How can a small helical protein grip an exposed, greasy helix while also satisfying the polar groups and charges around it? That is the problem posed by this site on subunit IIB of a PTS system mannose/fructose/N-acetylgalactosamine transporter from the Terrabacteria group. All structures and binding effects here are inferred by computation, not observed in experiments.

Target sequence: MIVQVRLDERLIHGEVTTKWLSHLKATHIVVVNDAMANDKFQRNLLKMSVPTNYKCLILSVEKAIDILNDTRSEKLAIFVVVRNPQDLLTLVENVPSINEVNIANFGYLVKADVENKTMINRCLSLDEDDIRCIRLVQEKVPNNYHQVLSDTQKINIKI

Starting minibinder, 84 residues: SRDEEIQKKIVRRIIKMMLNQTKSKFLKTVIRRFEKYLLSIVKNEGITFKTLRRLLFMALRHIKIRFGPGALNFKQLEGEVNKV

Computed backbone of the complex, before any changes:
């Protein structure tokens, strides 16, 4: 069962990620990013940022769709993390079991130098295509919110 | 080999600098895992010094992205890696 899909440009966000894993009672974390999945050294470094009591998979978008749609994944408590709105939309369009989305962090590390962005708040800075993707995600997944830290209030954002 | 021994000393020195710059037990654990992994690469893969320098820069960038720009003195550490 996918307990949450989180948009976080940092992918693994220090101890914030660990606190989310605990809060969600997750047993598995799936990081979805083509670049990380295709570079063994980067993939291994990223895994080393996750405590060893969690199962960590670093997958391409295509492989993540295959694994998350496999019925054997239904028994697991899976926390999914994705870097950008475009990959988030692709997951939501192709993985029907995604029922909860946290639009947490994007635009201050990735696309930091891009101009003509809408600054939603301190955590979200979005260009036109990011906004398009997130709106489509919000239409497909009614249970969506903005919550950076697991112990703070969920915020309903209208993108 | 002589290059391997020198490369191991470089990795250990840079890692020691990183460990001395943080009090976070969590970050120290991550840094020690990076060290073990880098040493295994040096031992098993016969890399060049240019490749070692690139791997060390990538490791610093990973820590910076995961833990923030204030987690270590990245300017100092990157300067030391650039000497490799």

The binder's second and third helices lie against a target helix bearing Phe41, Leu45, Leu46 and Met48, and reach the target loop running from Arg10 to Gly14. Each step alters the binder and is compared with the reference, the best design so far.

Step 1. What does isoleucine in place of Ala59, in the third helix, do?

Prediction: The modelled interaction gets stronger. Alanine hardly reaches the target's Phe41 and Leu45, whereas isoleucine rests against both. Filling that hydrophobic gap probably outweighs the loss of binder Leu38's contact with Phe41. This design becomes the reference.

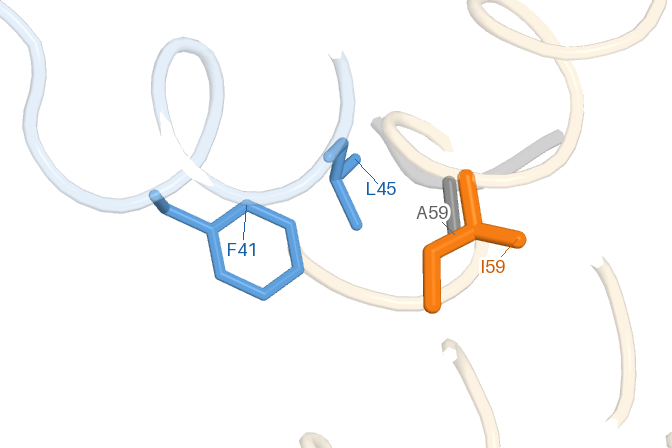
Isoleucine in place of Ala59 beside target Phe41 and Leu45, with the old side chain gray, the new orange and the target residues blue. Each close-up shows one of several predicted models, with close polar atoms joined by dashes; the text goes by what most predictions agree on, which may be fewer bonds.

Step 2. How does leucine in place of Tyr37, in the second helix, fare?

Prediction: It weakens the modelled interaction. Leucine still meets the target's Phe41 and Met48 but loses tyrosine's packing and hydrogen bond with Asn44, suggesting that hydrophobicity alone is insufficient here. Tyr37 stays.

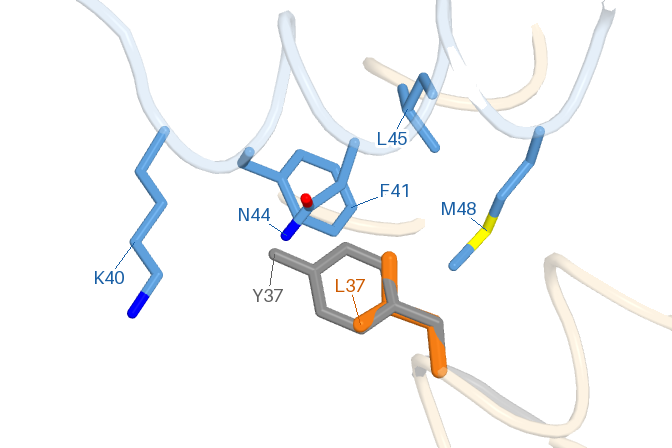
Leucine in place of Tyr37, near target Phe41, Asn44 and Met48.

Step 3. What follows from phenylalanine in place of Leu56, in the third helix?

Prediction: The modelled interaction is about the same. Neither side chain touches the target consistently, and although binder Leu38 regains its contact with target Phe41, the reference stands.

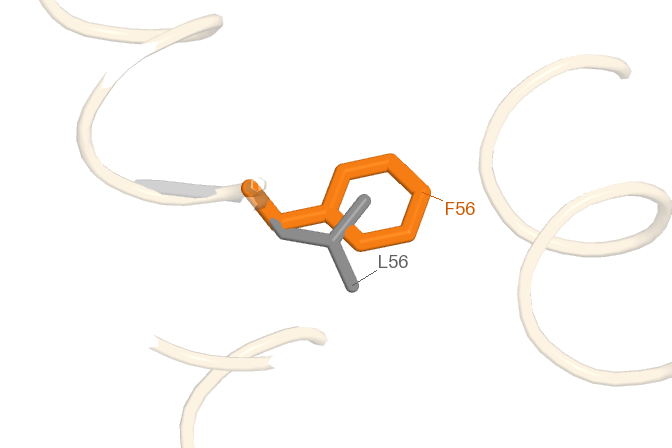
Phenylalanine in place of Leu56, with no target residue close enough to draw.

Step 4. Does asparagine in place of Gly70, in a binder loop, matter?

Prediction: Computed binding holds steady. Neither residue makes a lasting target contact, so the added amide apparently finds no partner. Glycine is kept.

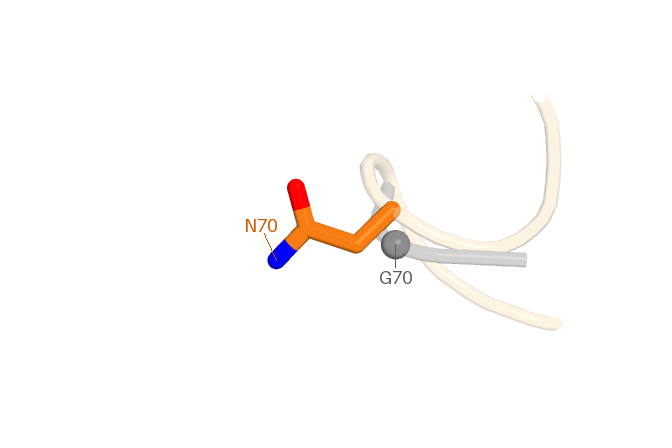
Asparagine in place of Gly70, with no target residue within drawing range.

Step 5. What happens with tyrosine in place of Arg33, in the second helix?

Prediction: The modelled interaction gets far weaker. Arginine lies against target Met48 and hydrogen-bonds to the backbone of Met48 and Val50. The variant cannot be placed reliably, so a poor fit of the rigid ring is only a possible explanation. Arg33 remains.

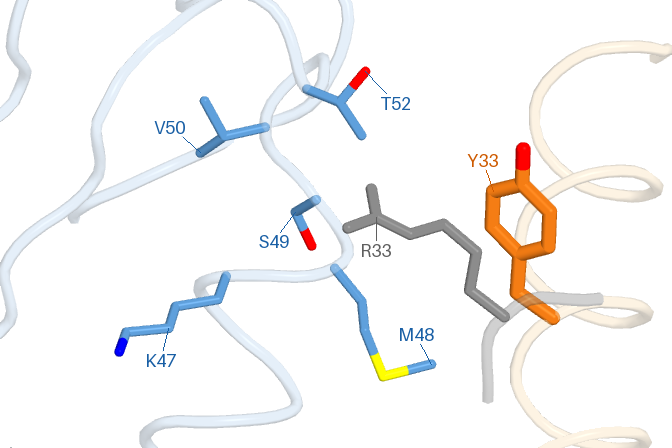
Tyrosine in place of Arg33, near target Met48, Ser49 and Val50.

Step 6. And histidine in place of Phe67, in the third helix?

Prediction: Little changes in the modelled interaction. Either ring sits against target Gly14, so this contact seems to tolerate a smaller, more polar ring. The reference keeps phenylalanine.

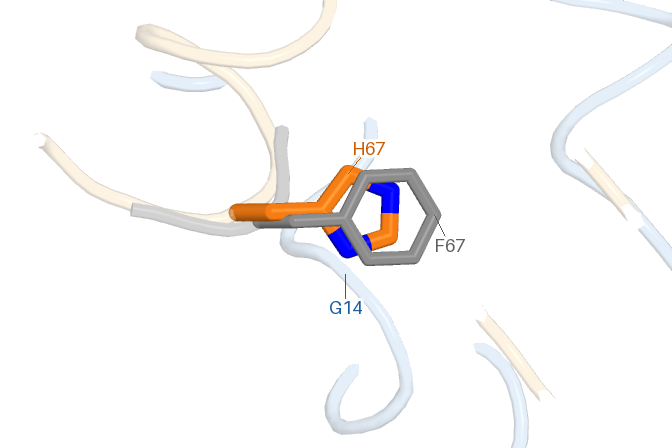
Histidine in place of Phe67, beside target Gly14.

Step 7. What comes of phenylalanine in place of both Tyr37 and the third helix's Met58?

Prediction: The pair greatly weakens the modelled interaction and is dropped. Phe37 adds contact with target Leu45 but lacks the hydroxyl that bonded to Asn44. Phe58 retains target Phe41 but loses Gln42. Both changes loosen ties to polar neighbours, though their shares of the loss cannot be separated.

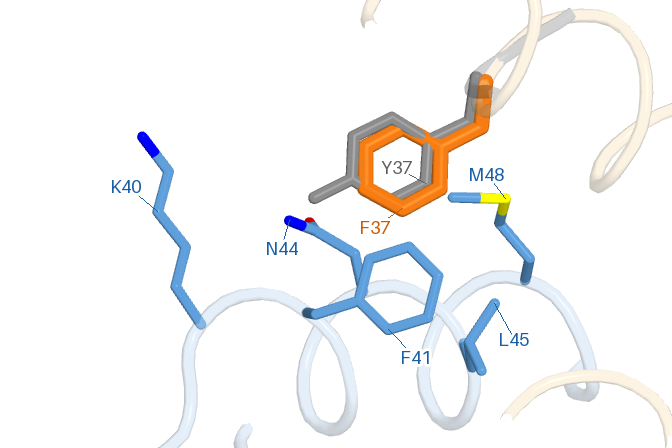
Phenylalanine in place of Tyr37, near target Phe41, Asn44, Leu45 and Met48.

Step 8. How does lysine in place of Arg33 compare?

Prediction: The modelled interaction stays level, and arginine is retained. Lysine keeps the contact with target Met48 without the two hydrogen bonds to the backbone. Read with step 5, this suggests that a long, flexible, positive side chain matters more than those bonds.

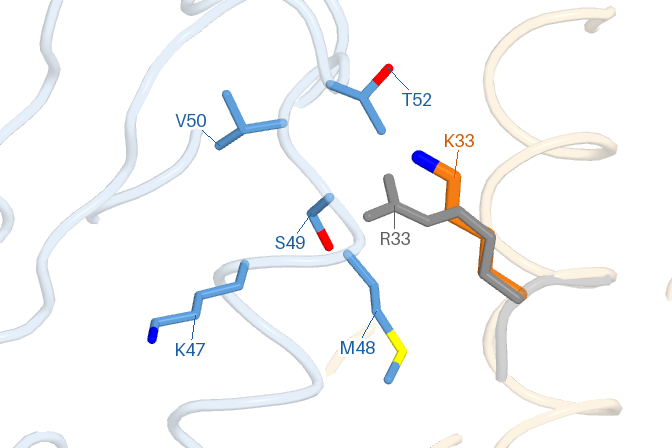
Lysine in place of Arg33, near target Met48, Ser49 and Val50.

Step 9. What is the effect of isoleucine in place of Phe26, in the second helix?

Prediction: A weaker modelled interaction results. The ring spans the target's Glu15 and Pro51, while isoleucine reaches only Glu15. Aromatic faces often pair well with proline, which may explain the loss. Phe26 stays.

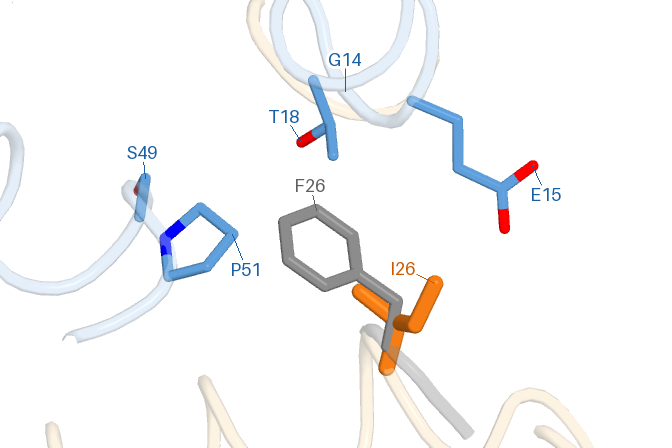
Isoleucine in place of Phe26, near target Glu15, Thr18 and Pro51.

Step 10. What if the third helix takes phenylalanine in place of His62 and tryptophan in place of Ile65?

Prediction: Together they weaken the modelled interaction, and neither is kept. Phe62 still covers target Leu45 and Leu46, trading a hydrogen bond with Ser49 for packing. Trp65 keeps target Arg10 but exchanges Leu109 for Leu11 and Leu46.

Nearby, binder Arg66 loses its bond to the target's Arg10 backbone and its contact with Leu46, bonding to Ser49 instead, and binder Phe26 leaves target Glu15. The added bulk may displace neighbours, but this step isolates neither change.

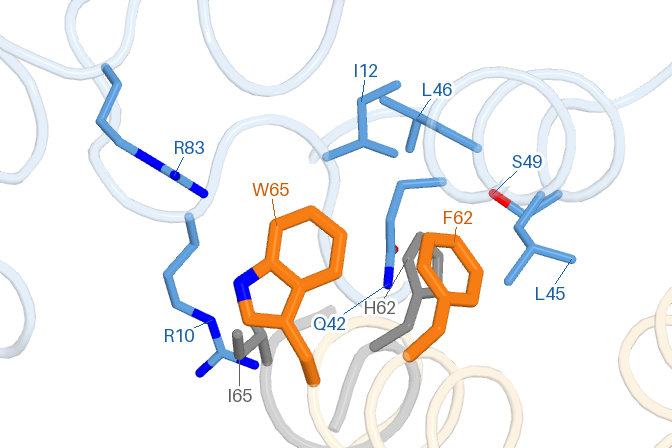
Phenylalanine in place of His62 and tryptophan in place of Ile65, near target Arg10, Leu45, Leu46 and Ser49.

Step 11. How does the third helix respond to lysine in place of Ile59 and leucine in place of Arg66?

Prediction: The modelled interaction becomes much weaker, and the reference stands. No trustworthy bound arrangement emerges. Lysine would bring charge against target Phe41 and Leu45, while leucine's side chain cannot bond to the Arg10 backbone as arginine does. Either could be responsible.

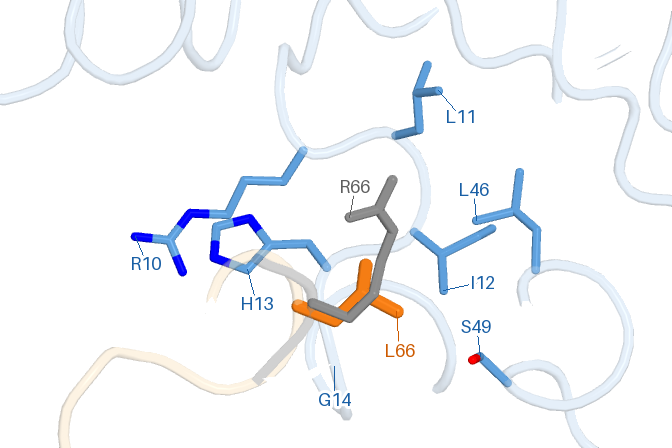
Leucine in place of Arg66, laid onto the earlier design's pose near target Arg10, Ile12 and Gly14.

Step 12. What about alanine in place of Ser24, in a loop, with lysine in place of His62?

Prediction: Modelled binding weakens sharply, so both are discarded. Ser24 only grazes target Glu15, whereas His62 covers target Leu45 and Leu46 and bonds to Ser49. A charge beside those leucines is a plausible cause, but the changes came together and the variant's placement is uncertain.

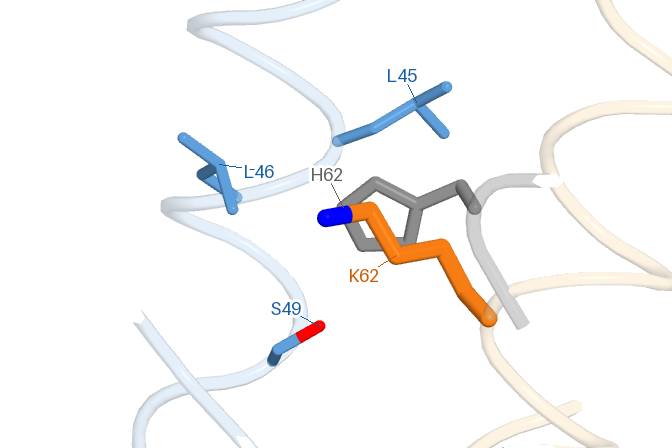
Lysine in place of His62, near target Leu45, Leu46 and Ser49.

Step 13. What results from glutamate in place of Met58 with phenylalanine in place of His62?

Prediction: The modelled interaction strengthens, and both changes enter the reference. Glu58 keeps contact with target Phe41 and hydrogen-bonds to Gln42, despite the like charge of nearby Asp39. Phe62 lies across target Leu45, Leu46 and Ser49, giving up histidine's hydrogen bond.

Elsewhere, binder Phe26 gains target Thr18, binder Leu38 regains target Phe41, and binder Arg66 loses target Leu46. The new polar bond and the greasier ring may both help, but neither can take sole credit.

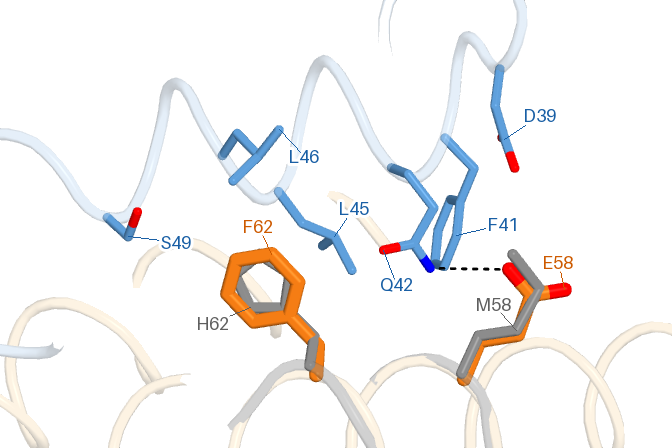
Glutamate in place of Met58 and phenylalanine in place of His62, near target Asp39, Phe41, Gln42, Leu45 and Leu46.

Step 14. What does methionine in place of the binder's Ile41, in the second helix, do?

Prediction: It leaves the modelled interaction essentially unchanged. Both hydrophobic side chains meet target Phe41, and binder Tyr37 loses contact with target Leu45 at no evident cost. Isoleucine remains.

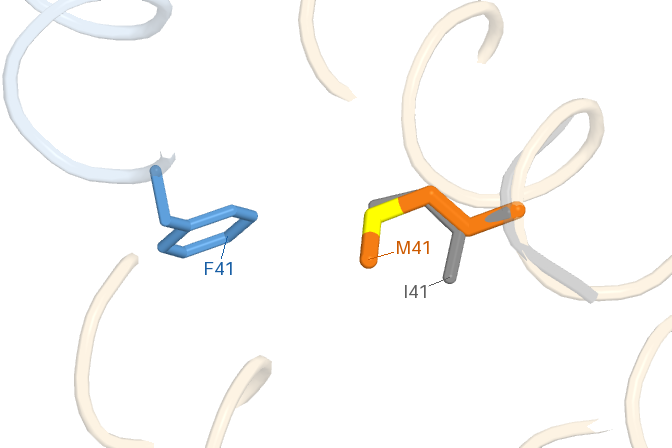
Methionine in place of binder Ile41, beside target Phe41.

Step 15. How do asparagine in place of Phe34, in the second helix, and methionine in place of Phe62 fare?

Prediction: They make the modelled interaction far weaker and are set aside. In the reference, Phe34 covers target Leu45 and Met48, and Phe62 also meets Leu45. Removing both rings probably undermines the hydrophobic centre, although the variant yields no dependable structure to inspect.

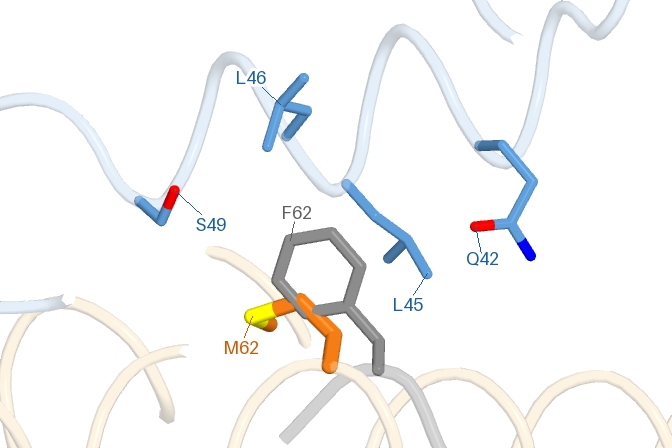
Methionine in place of Phe62, near target Gln42, Leu45, Leu46 and Ser49.

Step 16. What happens with isoleucine in place of Arg66?

Prediction: The modelled interaction weakens greatly. Isoleucine still touches target Ile12, but the bond to the Arg10 backbone and the main-chain bond with Gly14 disappear. Binder Phe26 also loses target Thr18 and Pro51. Arginine appears to anchor the binder to this loop despite the positive target Arg83 nearby, and it stays.

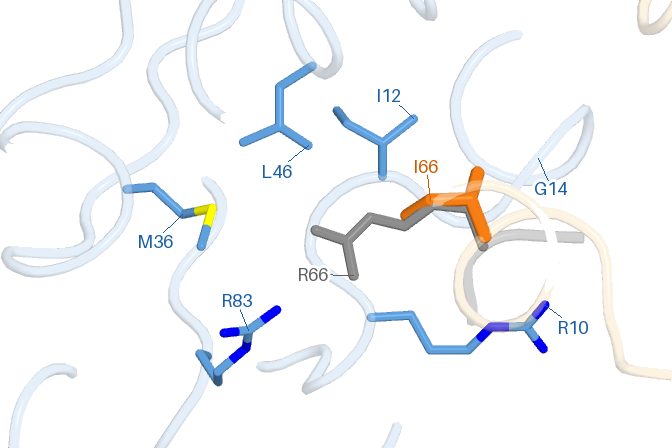
Isoleucine in place of Arg66, near target Arg10, Ile12, Gly14 and Arg83.

Step 17. What does methionine in place of Phe62 do on its own?

Prediction: The modelled interaction is weaker, so Phe62 is kept. Methionine retains target Leu45 and Leu46 and swaps Ser49 for Gln42. Binder Arg66 regains target Leu46, but binder Phe26 and Leu38 lose target Thr18 and Phe41, respectively. A flat ring seems to fit better than a flexible chain. The larger loss in step 15 suggests that replacing Phe34 carries its own cost.

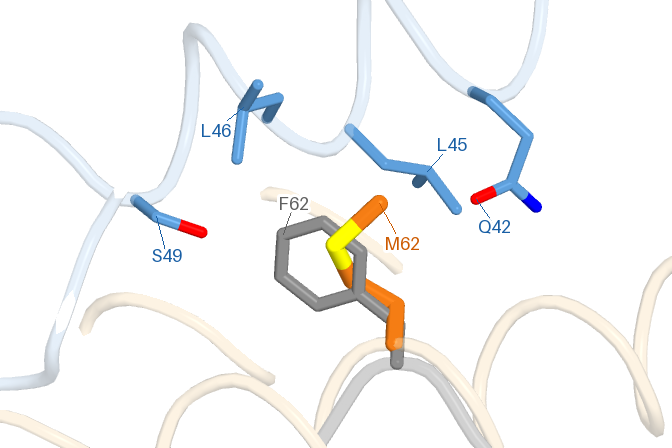
Methionine in place of Phe62, beside target Gln42, Leu45, Leu46 and Ser49.

The best design overall comes from step 13 and carries Glu58, Ile59 and Phe62. Its modelled interaction is far stronger than the starting design's, and its interface is confidently predicted.

Final sequence: SRDEEIQKKIVRRIIKMMLNQTKSKFLKTVIRRFEKYLLSIVKNEGITFKTLRRLLFEILRFIKIRFGPGALNFKQLEGEVNKV

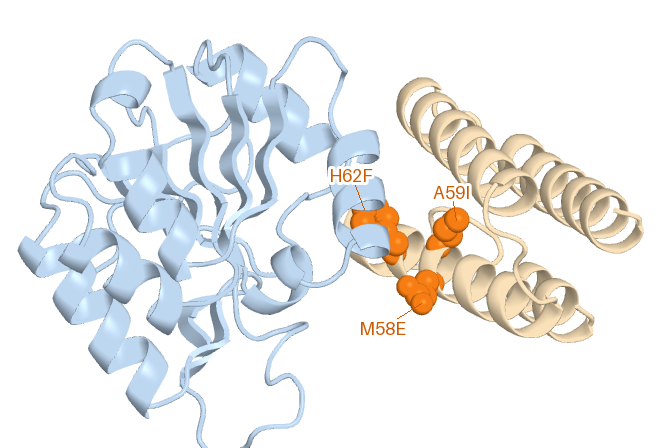
The whole final complex, with the target pale blue, the binder pale orange and side chains that differ from the start as orange spheres.

The predictions favor hydrophobic cover over the target's Phe41, Leu45, Leu46 and Met48, supplied by binder isoleucine at 59 and aromatic rings at 34 and 62. Around that centre they favor tyrosine at 37 for target Asn44, phenylalanine at 26 for target Pro51, arginine at 66 for the target loop's backbone, and arginine or lysine at 33. Glutamate at 58, bonding to target Gln42, is supported only alongside Phe62.

Binder positions 41, 56, 67 and 70 tolerate the replacements tried. The predictions argue against aliphatic substitutes at 26, 37, 62 or 66 and against tyrosine at 33. Less certainly, because the changes came in pairs, they also discourage tryptophan at 65, asparagine at 34, and lysine facing the greasy helix from 59 or 62.